The target was cyclic pyranopterin monophosphate synthase, with the sequence: MSTLTHFNAKGEAHMVDVGDKSVTHRVAVAEGHITMEPETLALIRSGTHKKGDVLGIARVAGIMASKKTSELVPLCHPISLTHVEVELSTADSPPSVHCRVTAETRGQTGVEMEALTAVQVALLTVYDMCKAVDRFMTMGGVRLVHKSGGKSGTWDLKGSG

The starting design, a 76-residue minibinder, had the sequence: SDDDVGDTLEAQYEQFKLFFQLAAMAKRGRRQGLSNAEIYAALQRFIAEHGEDYMLNPTPKNVKRRVDKAMDAMSR

Backbone model:
């Protein structure tokens, strides 16, 4: 499919032929977190094994979700990702799991939605596994923190961390 | 144990869901004033009723191992 939906100067969607647009290296980084009770975090940490752990399962779920973004988000076309990295870590103040996703492609469109989708599904997976113990876990802070490539150039979220 | 968890992502996922479910039940039992023996029996009944959803091979040995792990995690 050589045509992409595009917005004109008035913000109206229309079809644009992009068959001659250059293929560039495109990167997006997104992050988010899930907060929880201290006891819940302790159980997550105690449940780790050499064969697998809660965060390892969530990492795989995020990777798989990045590849299914076009099935979930309207107007997103399938994209061949060249790299997806899902990093999950824990913090104590507040007790939480943090997720950072880097998505990369060589293509005519960016991968912001793929990175954001991966973050959300990784966190949702943590919620699903732990919800029996902690029904008040809150997913939040889901945002784009970096993108590069394409017409917009490179962008970083000020004060991202 | 290795004998009661398959190697698939789905089996490992269900193993962790079982751990949290048993931990939640143990916490609830202690809040209700149940003895450790009563909590243990409740966890065993749960696995007997639902174990095929979570465990590949729910032998008495494997069930005991899972219940012990959840009880130990909640003893702190």
């Amino acid at each position: 499919m050589s045509t992409l939906t595009h917005f004109n100067a008035k913000g109206e969607a229309h079809m644009v032929d992009v068959g001659d647009k250059s293929v560039t290296h495109r990167v997006a980084v997104a992050e988010g977190h899930i907060t929880m009770e201290p006891e819940t975090l302790a159980l997550i940490r105690s449940g780790t094994h050499k064969k697998g752990d809660v965060l390892g399962i969530a990492r795989v779920a995020g990777i798989m979700a990045s590849k299914k973004t076009s099935e979930l988000v309207p107007l997103c076309h399938p994209i061949s990702l060249t790299h997806v990295e899902v990093e999950l870590s824990t913090a104590d103040s507040p007790p939480s799991v943090h997720c950072r996703v880097t998505a990369e492609t060589r293509g005519q469109t960016g991968v912001e939605m793929e990175a954001l989708t991966a973050v959300q599904v990784a966190l949702l997976t943590v919620y699903d596994m732990c919800k029996a113990v902690d029904r008040f876990m809150t997913m939040g802070g889901v945002r784009l923190v970096h993108k590069s490539g394409g017409k917009s150039g490179t962008w970083d979220l000020k004060g991202s961390g | 144990s290795d004998d009661d968890v398959g190697d698939t992502l789905e089996a490992q996922y269900e193993q962790f869901k079982l751990f949290f479910q048993l931990a939640a039940m143990a916490k609830r039992g202690r809040r209700q004033g149940l003895s450790n023996a009563e909590i243990y029996a409740a966890l065993q009944r749960f696995i007997a009723e639902h174990g095929e959803d979570y465990m590949l091979n729910p032998t008495p040995k494997n069930v005991k191992r899972r219940v012990d792990k959840a009880m130990d995690a909640m003893s702190r």

The site was mainly helical. Target residues Leu43, Ile44, Val54, Ile57, Met129, Cys130 and Val133 formed a hydrophobic surface, accompanied by the charged Glu39, Lys51 and Asp128, and the binder met it chiefly through its first helix. Every structure and every effect on binding described here was computed, not measured. Each variant was compared with the baseline, the best design up to that step.

## Step 1: Ala23 and Ala24

The binder's first helix received arginine in place of Ala23, which grazed target Leu43 and Val133, and leucine in place of Ala24, which rested against target Ala132 and Val133. The variant was predicted to bind far worse and was dropped. It could not be placed reliably on the target, perhaps because two bulky neighbours crowded a close approach.

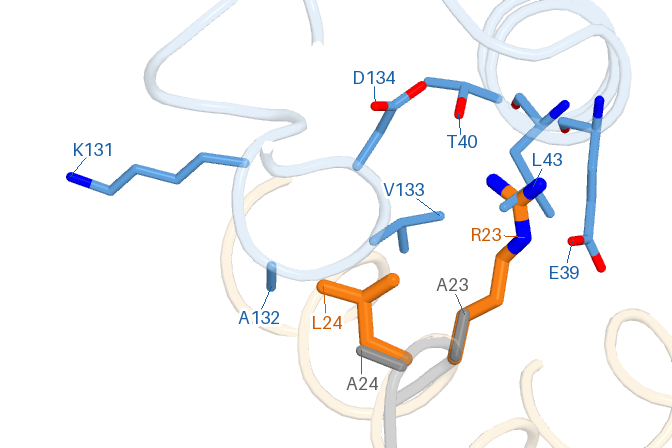
Arginine and leucine (orange) in place of binder Ala23 and Ala24 (gray), overlaid on the baseline pose beside target Leu43, Ala132 and Val133 (blue). Each close-up shows one of several predicted models, with close polar atoms joined by dashes; the text follows the consensus of the predictions, so the two can differ.

## Step 2: Tyr13 and Ala24

Leucine in place of Ala24 was next paired with glutamine in place of Tyr13, which lay against target Ile57, Thr125 and Met129 and hydrogen-bonded to target Asp128. Modelled affinity was much lower than the baseline's. No dependable binding mode emerged. Glutamine can form hydrogen bonds but lacks the ring's packing surface, although either replacement could have been responsible.

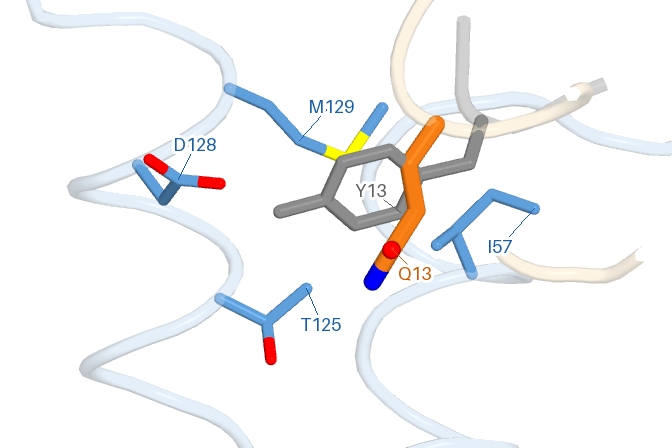
Glutamine in place of binder Tyr13, with target Ile57, Thr125, Asp128 and Met129.

## Step 3: Phe16 and Ala23

Arginine in place of Ala23 returned with tyrosine in place of Phe16, whose ring contacted target Gly52, Asp53, Val54 and Ile57. The predicted outcome was a large loss of affinity. The binder's position was uncertain; burying either the added hydroxyl or the arginine's charge may have been costly.

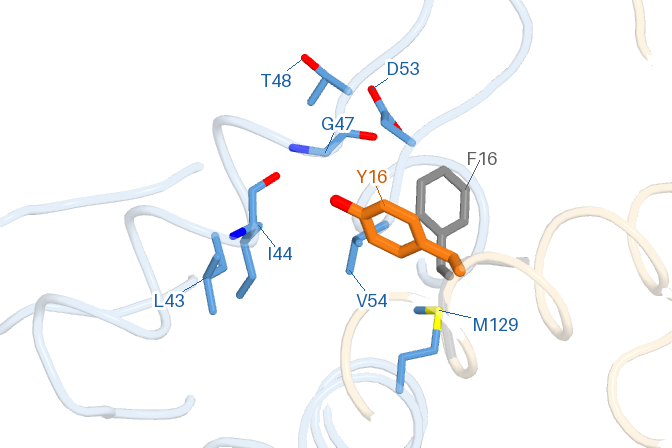
Tyrosine in place of binder Phe16, overlaid on the baseline pose near target Asp53, Val54 and Met129.

## Step 4: Phe19 and Ala73

This step put tryptophan in place of Phe19, which leaned on target Leu43, and glycine in place of Ala73, which brushed the same leucine from the binder's third helix. The variant was expected to bind worse and was set aside. Trp19 lay against target Gly47 instead, while binder Met74 lost contact with target Leu43 and binder Lys27 lost its salt bridge to target Glu39. The larger ring, or a helix loosened by glycine, may have shifted this edge of the interface.

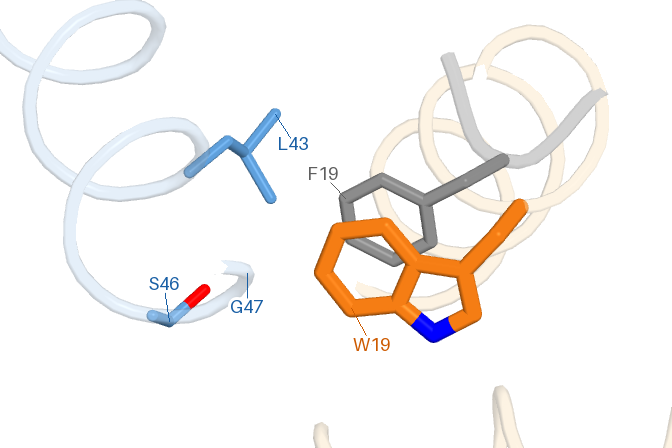
Tryptophan in place of binder Phe19, with target Leu43, Ser46 and Gly47.

## Step 5: Tyr13 and Lys27

Leucine in place of Tyr13 and tyrosine in place of Lys27 altered the binder's partners for target Asp128 and Glu39, respectively. Computed affinity fell far below the baseline's. No reliable complex was obtained, plausibly because leucine cannot supply the side-chain hydrogen bond and tyrosine cannot supply the salt bridge.

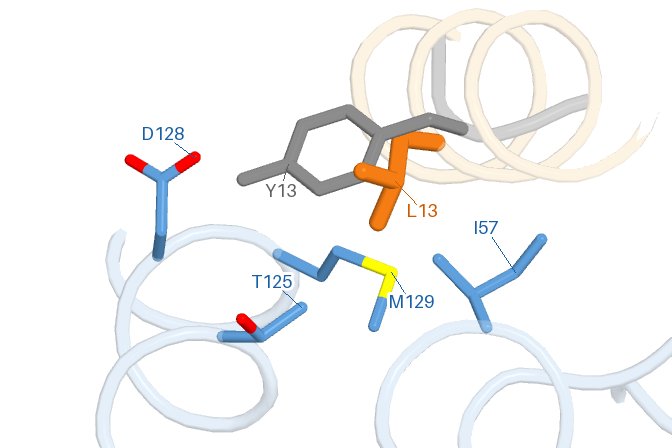
Leucine in place of binder Tyr13, overlaid on the baseline pose near target Ile57, Asp128 and Met129.

## Step 6: Leu9 and Ala24

The binder took tryptophan in place of Leu9, which touched target Val60, and lysine in place of Ala24, beside target Ala132 and Val133. Essentially no change in affinity was predicted, and the baseline stood. Trp9 contacted target Ile57, Val60 and Ala61 and hydrogen-bonded to the Ile57 backbone, whereas Lys24 kept only target Ala132. Binder Asp4 gained a hydrogen bond to target His49, and binder Ala23 settled against target Leu43. Position 24 could thus accommodate a long, flexible side chain, though gains elsewhere may have masked a cost.

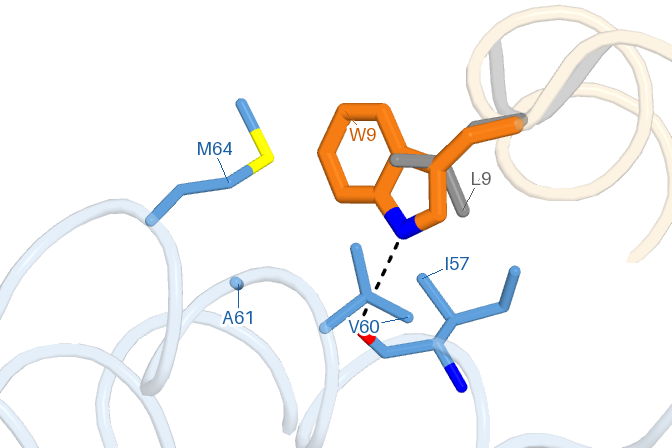
Tryptophan in place of binder Leu9, with target Ile57, Val60, Ala61 and Met64.

## Step 7: Phe20 and Ala73

Glycine in place of Ala73 was combined with valine in place of Phe20, whose ring sat among target Leu43, Ile44, Val54, Met129, Cys130 and Val133. Predicted to bind much more weakly, the variant was discarded. Its placement was unresolved. Valine was probably too short to fill this hydrophobic pocket, and the glycine may have contributed.

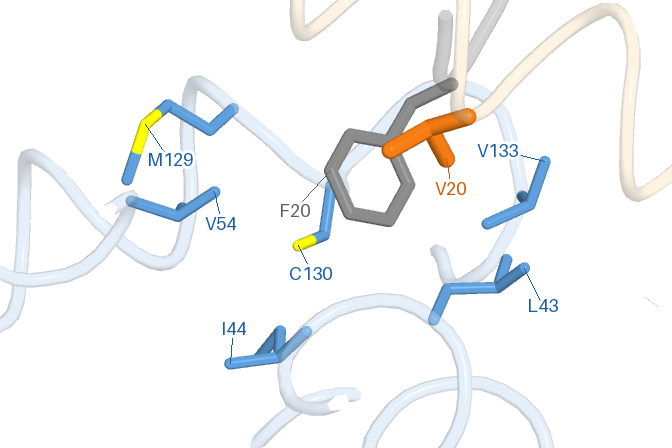
Valine in place of binder Phe20, with target Leu43, Ile44, Val54, Met129, Cys130 and Val133.

## Step 8: Leu9 and Gln15

The replacements were isoleucine in place of Leu9, next to target Val60, and histidine in place of Gln15, which scarcely reached target His49. Modelled affinity was higher, and this variant became the baseline. Ile9 retained the contact with target Val60, and His15 now packed against target His49. Contact between the two rings may have helped, but its effect was not separated from the isoleucine's.

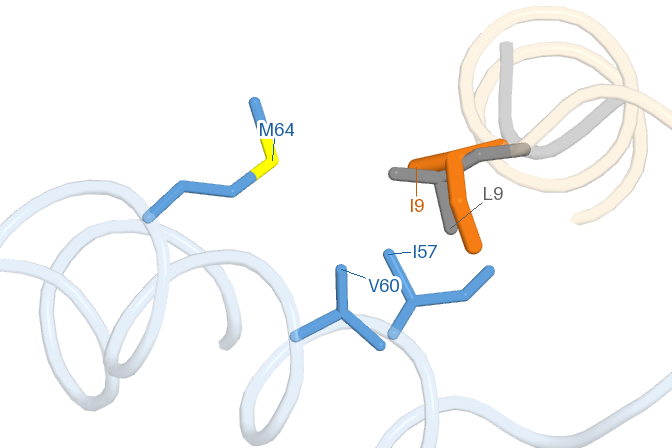
Isoleucine in place of binder Leu9, with target Ile57, Val60 and Met64.

## Step 9: Tyr13 and Phe20

Isoleucine in place of Tyr13 and lysine in place of Phe20 changed two binder residues that both contacted target Met129. The prediction was a large loss of affinity. No trustworthy pose was found. Lysine would have brought a charge into the hydrophobic pocket, while isoleucine would have forfeited the hydrogen bond to target Asp128.

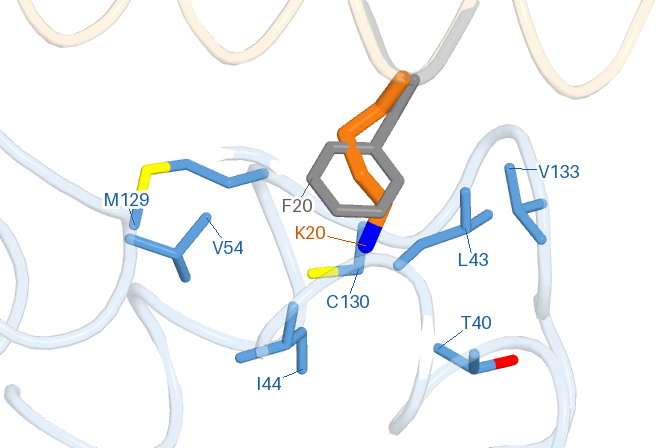
Lysine in place of binder Phe20, overlaid on the baseline pose near target Leu43, Val54, Met129 and Val133.

## Step 10: Asp2 and Ala24

The binder received leucine in place of Asp2, a loop residue without lasting target contact, and valine in place of Ala24, against target Ala132 and Val133. The variant was computed to bind far worse and was dropped. Leu2 remained free of the target, and Val24 kept only target Val133. Binder Ile9 reached target Ile57, but binder Gln12 lost its hydrogen bond to the backbone of target Lys51, and binder Phe16 parted from target Thr48. Valine branches close to the backbone and may have been harder to accommodate than lysine, which can bend away.

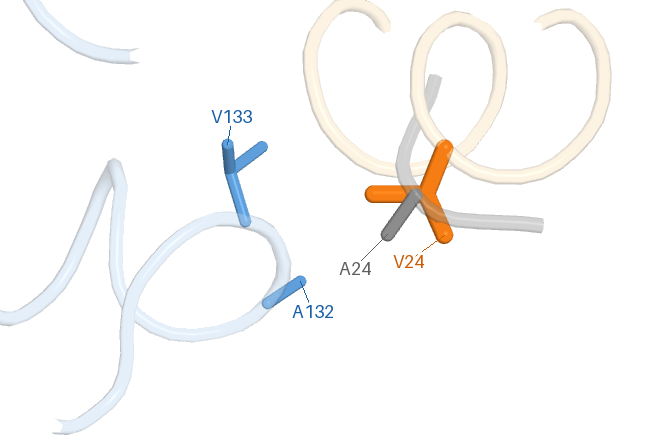
Valine in place of binder Ala24, with target Ala132 and Val133.

## Step 11: Asp2 and Phe20

Glutamine in place of the unengaged Asp2 accompanied leucine in place of Phe20, the pocket's occupant. Expected affinity was far lower than the baseline's. Gln2 made no stable contact. Leu20 reached target Leu43, Met129 and Cys130 but not Ile44, Val54 or Val133, and binder Met74 lost target Leu43. Hydrophobicity alone seemed insufficient without the ring's size and shape.

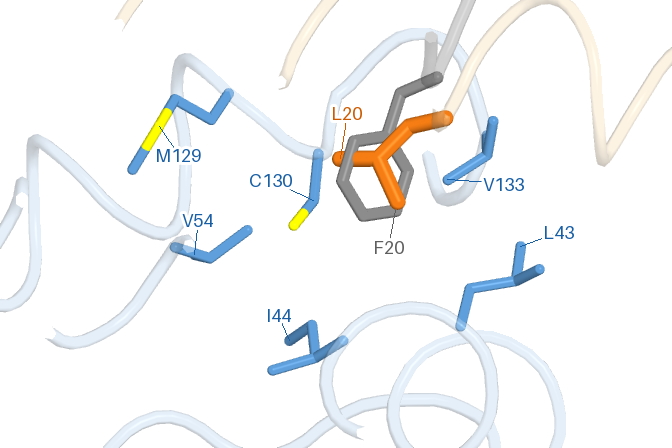
Leucine in place of binder Phe20, with target Leu43, Ile44, Val54, Met129, Cys130 and Val133.

## Step 12: Phe16 and Ala26

This step put isoleucine in place of Phe16, then touching target Thr48, His49, Gly52, Asp53, Val54 and Ile57, and valine in place of Ala26, which had no regular target partner. A gain of affinity was predicted, and both replacements entered the baseline. Ile16 contacted target Asp53, Val54 and Met129, while Val26 stayed off the interface. Binder Ile9 and Ala23 gained packing against target Ile57 and Leu43, respectively, although binder Lys69 lost a hydrogen bond to the backbone of target Thr48. The smaller residue at position 16 may have let the helix seat more closely, but it was not tested alone.

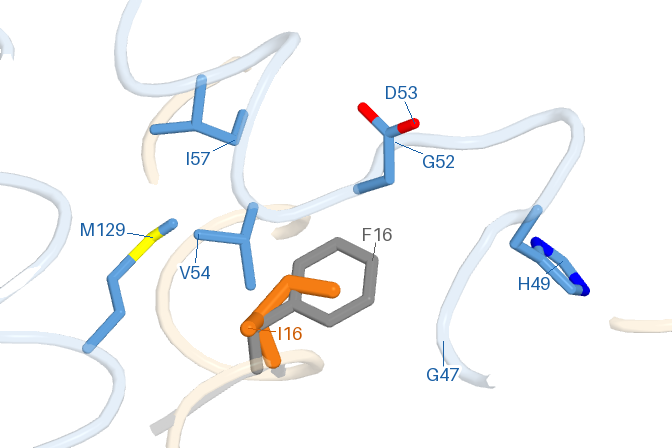
Isoleucine in place of binder Phe16, with target Asp53, Val54, Ile57 and Met129.

## Step 13: Val5 and Phe19

The binder took isoleucine in place of Val5, a loop residue that touched target Lys51 and made a backbone hydrogen bond to it, and histidine in place of Phe19, beside target Leu43. The variant showed no clear gain or loss in predicted binding and was not retained. Ile5 preserved both interactions, as suited a conservative replacement. His19 only skimmed target Leu43, and binder Phe20 lost target Met129; the contacts did not explain why this cost so little.

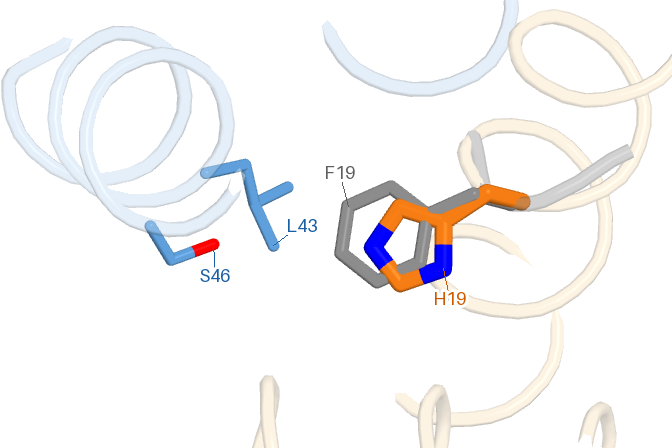
Histidine in place of binder Phe19, with target Leu43 and Ser46.

## Step 14: Tyr13 and Phe20

Glycine in place of Tyr13, the partner of target Asp128, was paired with aspartate in place of Phe20 in the pocket. Modelled affinity was much lower than the baseline's. The bound arrangement was undetermined, probably reflecting the removal of both rings and the cost of burying a carboxylate.

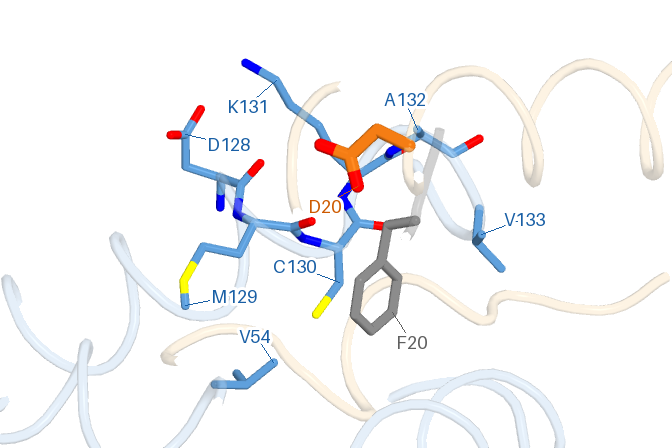
Aspartate in place of binder Phe20, overlaid on the baseline pose near target Val54, Met129, Cys130 and Val133.

## Step 15: Phe20 and Lys69

Lysine in place of Phe20 was tried with phenylalanine in place of Lys69, a third-helix residue by then only grazing target Ser46 and His49. The predicted outcome was a large loss of affinity. The variant had no convincing placement. As in step 9, a charge directed into the hydrophobic pocket was a likely cause.

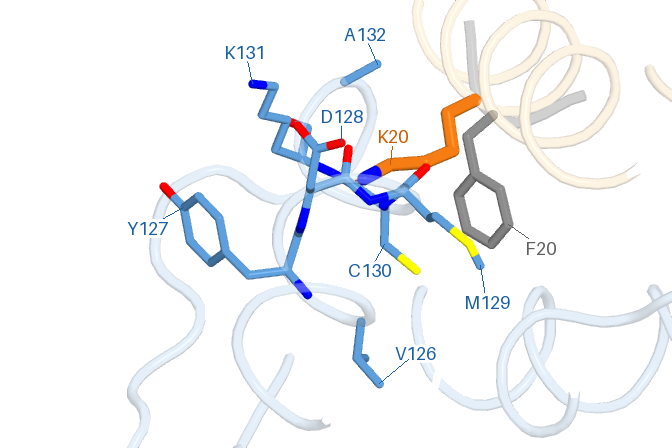
Lysine in place of binder Phe20, overlaid on the baseline pose near target Asp128, Met129 and Cys130.

## Step 16: Ile47 and Asn57

The binder received valine in place of Ile47, in its second helix, and arginine in place of Asn57, in a loop; neither original residue consistently touched the target. The variant was predicted to bind better and was kept. The new residues also lay outside the interface, so contacts did not explain the gain.

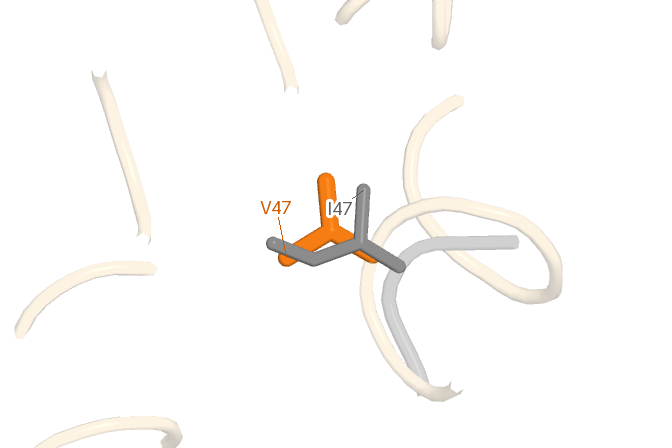
Valine in place of binder Ile47, with no target residue near enough to be drawn.

## The resulting design

The step 16 variant was the best overall and was predicted to bind far better than the start. It carried Ile9, His15, Ile16, Val26, Val47 and Arg57, giving the sequence: SDDDVGDTIEAQYEHIKLFFQLAAMVKRGRRQGLSNAEIYAALQRFVAEHGEDYMLRPTPKNVKRRVDKAMDAMSR

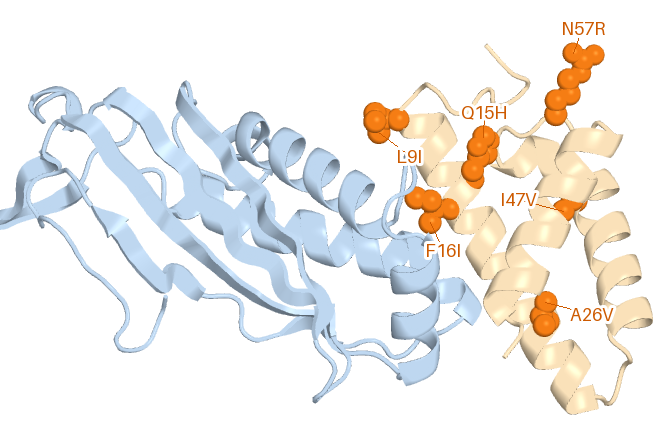
The final complex, with the target pale blue, the binder pale orange and the side chains that differ from the start as orange spheres.

The predictions favored a binder helix anchored by Phe20, filling the target's hydrophobic pocket, and Tyr13, combining ring packing with a hydrogen bond to target Asp128. Every variant that altered either fared far worse, though each carried two replacements. Alongside these anchors, the best design had isoleucines at positions 9 and 16, both against target Ile57, and gathered Phe19, Ala23 and Met74 around target Leu43. Its Asp7, Lys17 and Lys27 formed salt bridges with target Lys51, Asp128 and Glu39, respectively, and its Gln12 hydrogen-bonded to the backbone of target Gly52.

Alanine appeared the safest choice at binder positions 23 and 24, although lysine at 24 was tolerated in one pairing. Within the limits of paired replacements, the predictions argued against tyrosine at 16, tryptophan at 19, arginine at 23, leucine or valine at 24 and glycine at 73, and most consistently against exchanging the aromatic rings at 13 and 20 for smaller or charged side chains.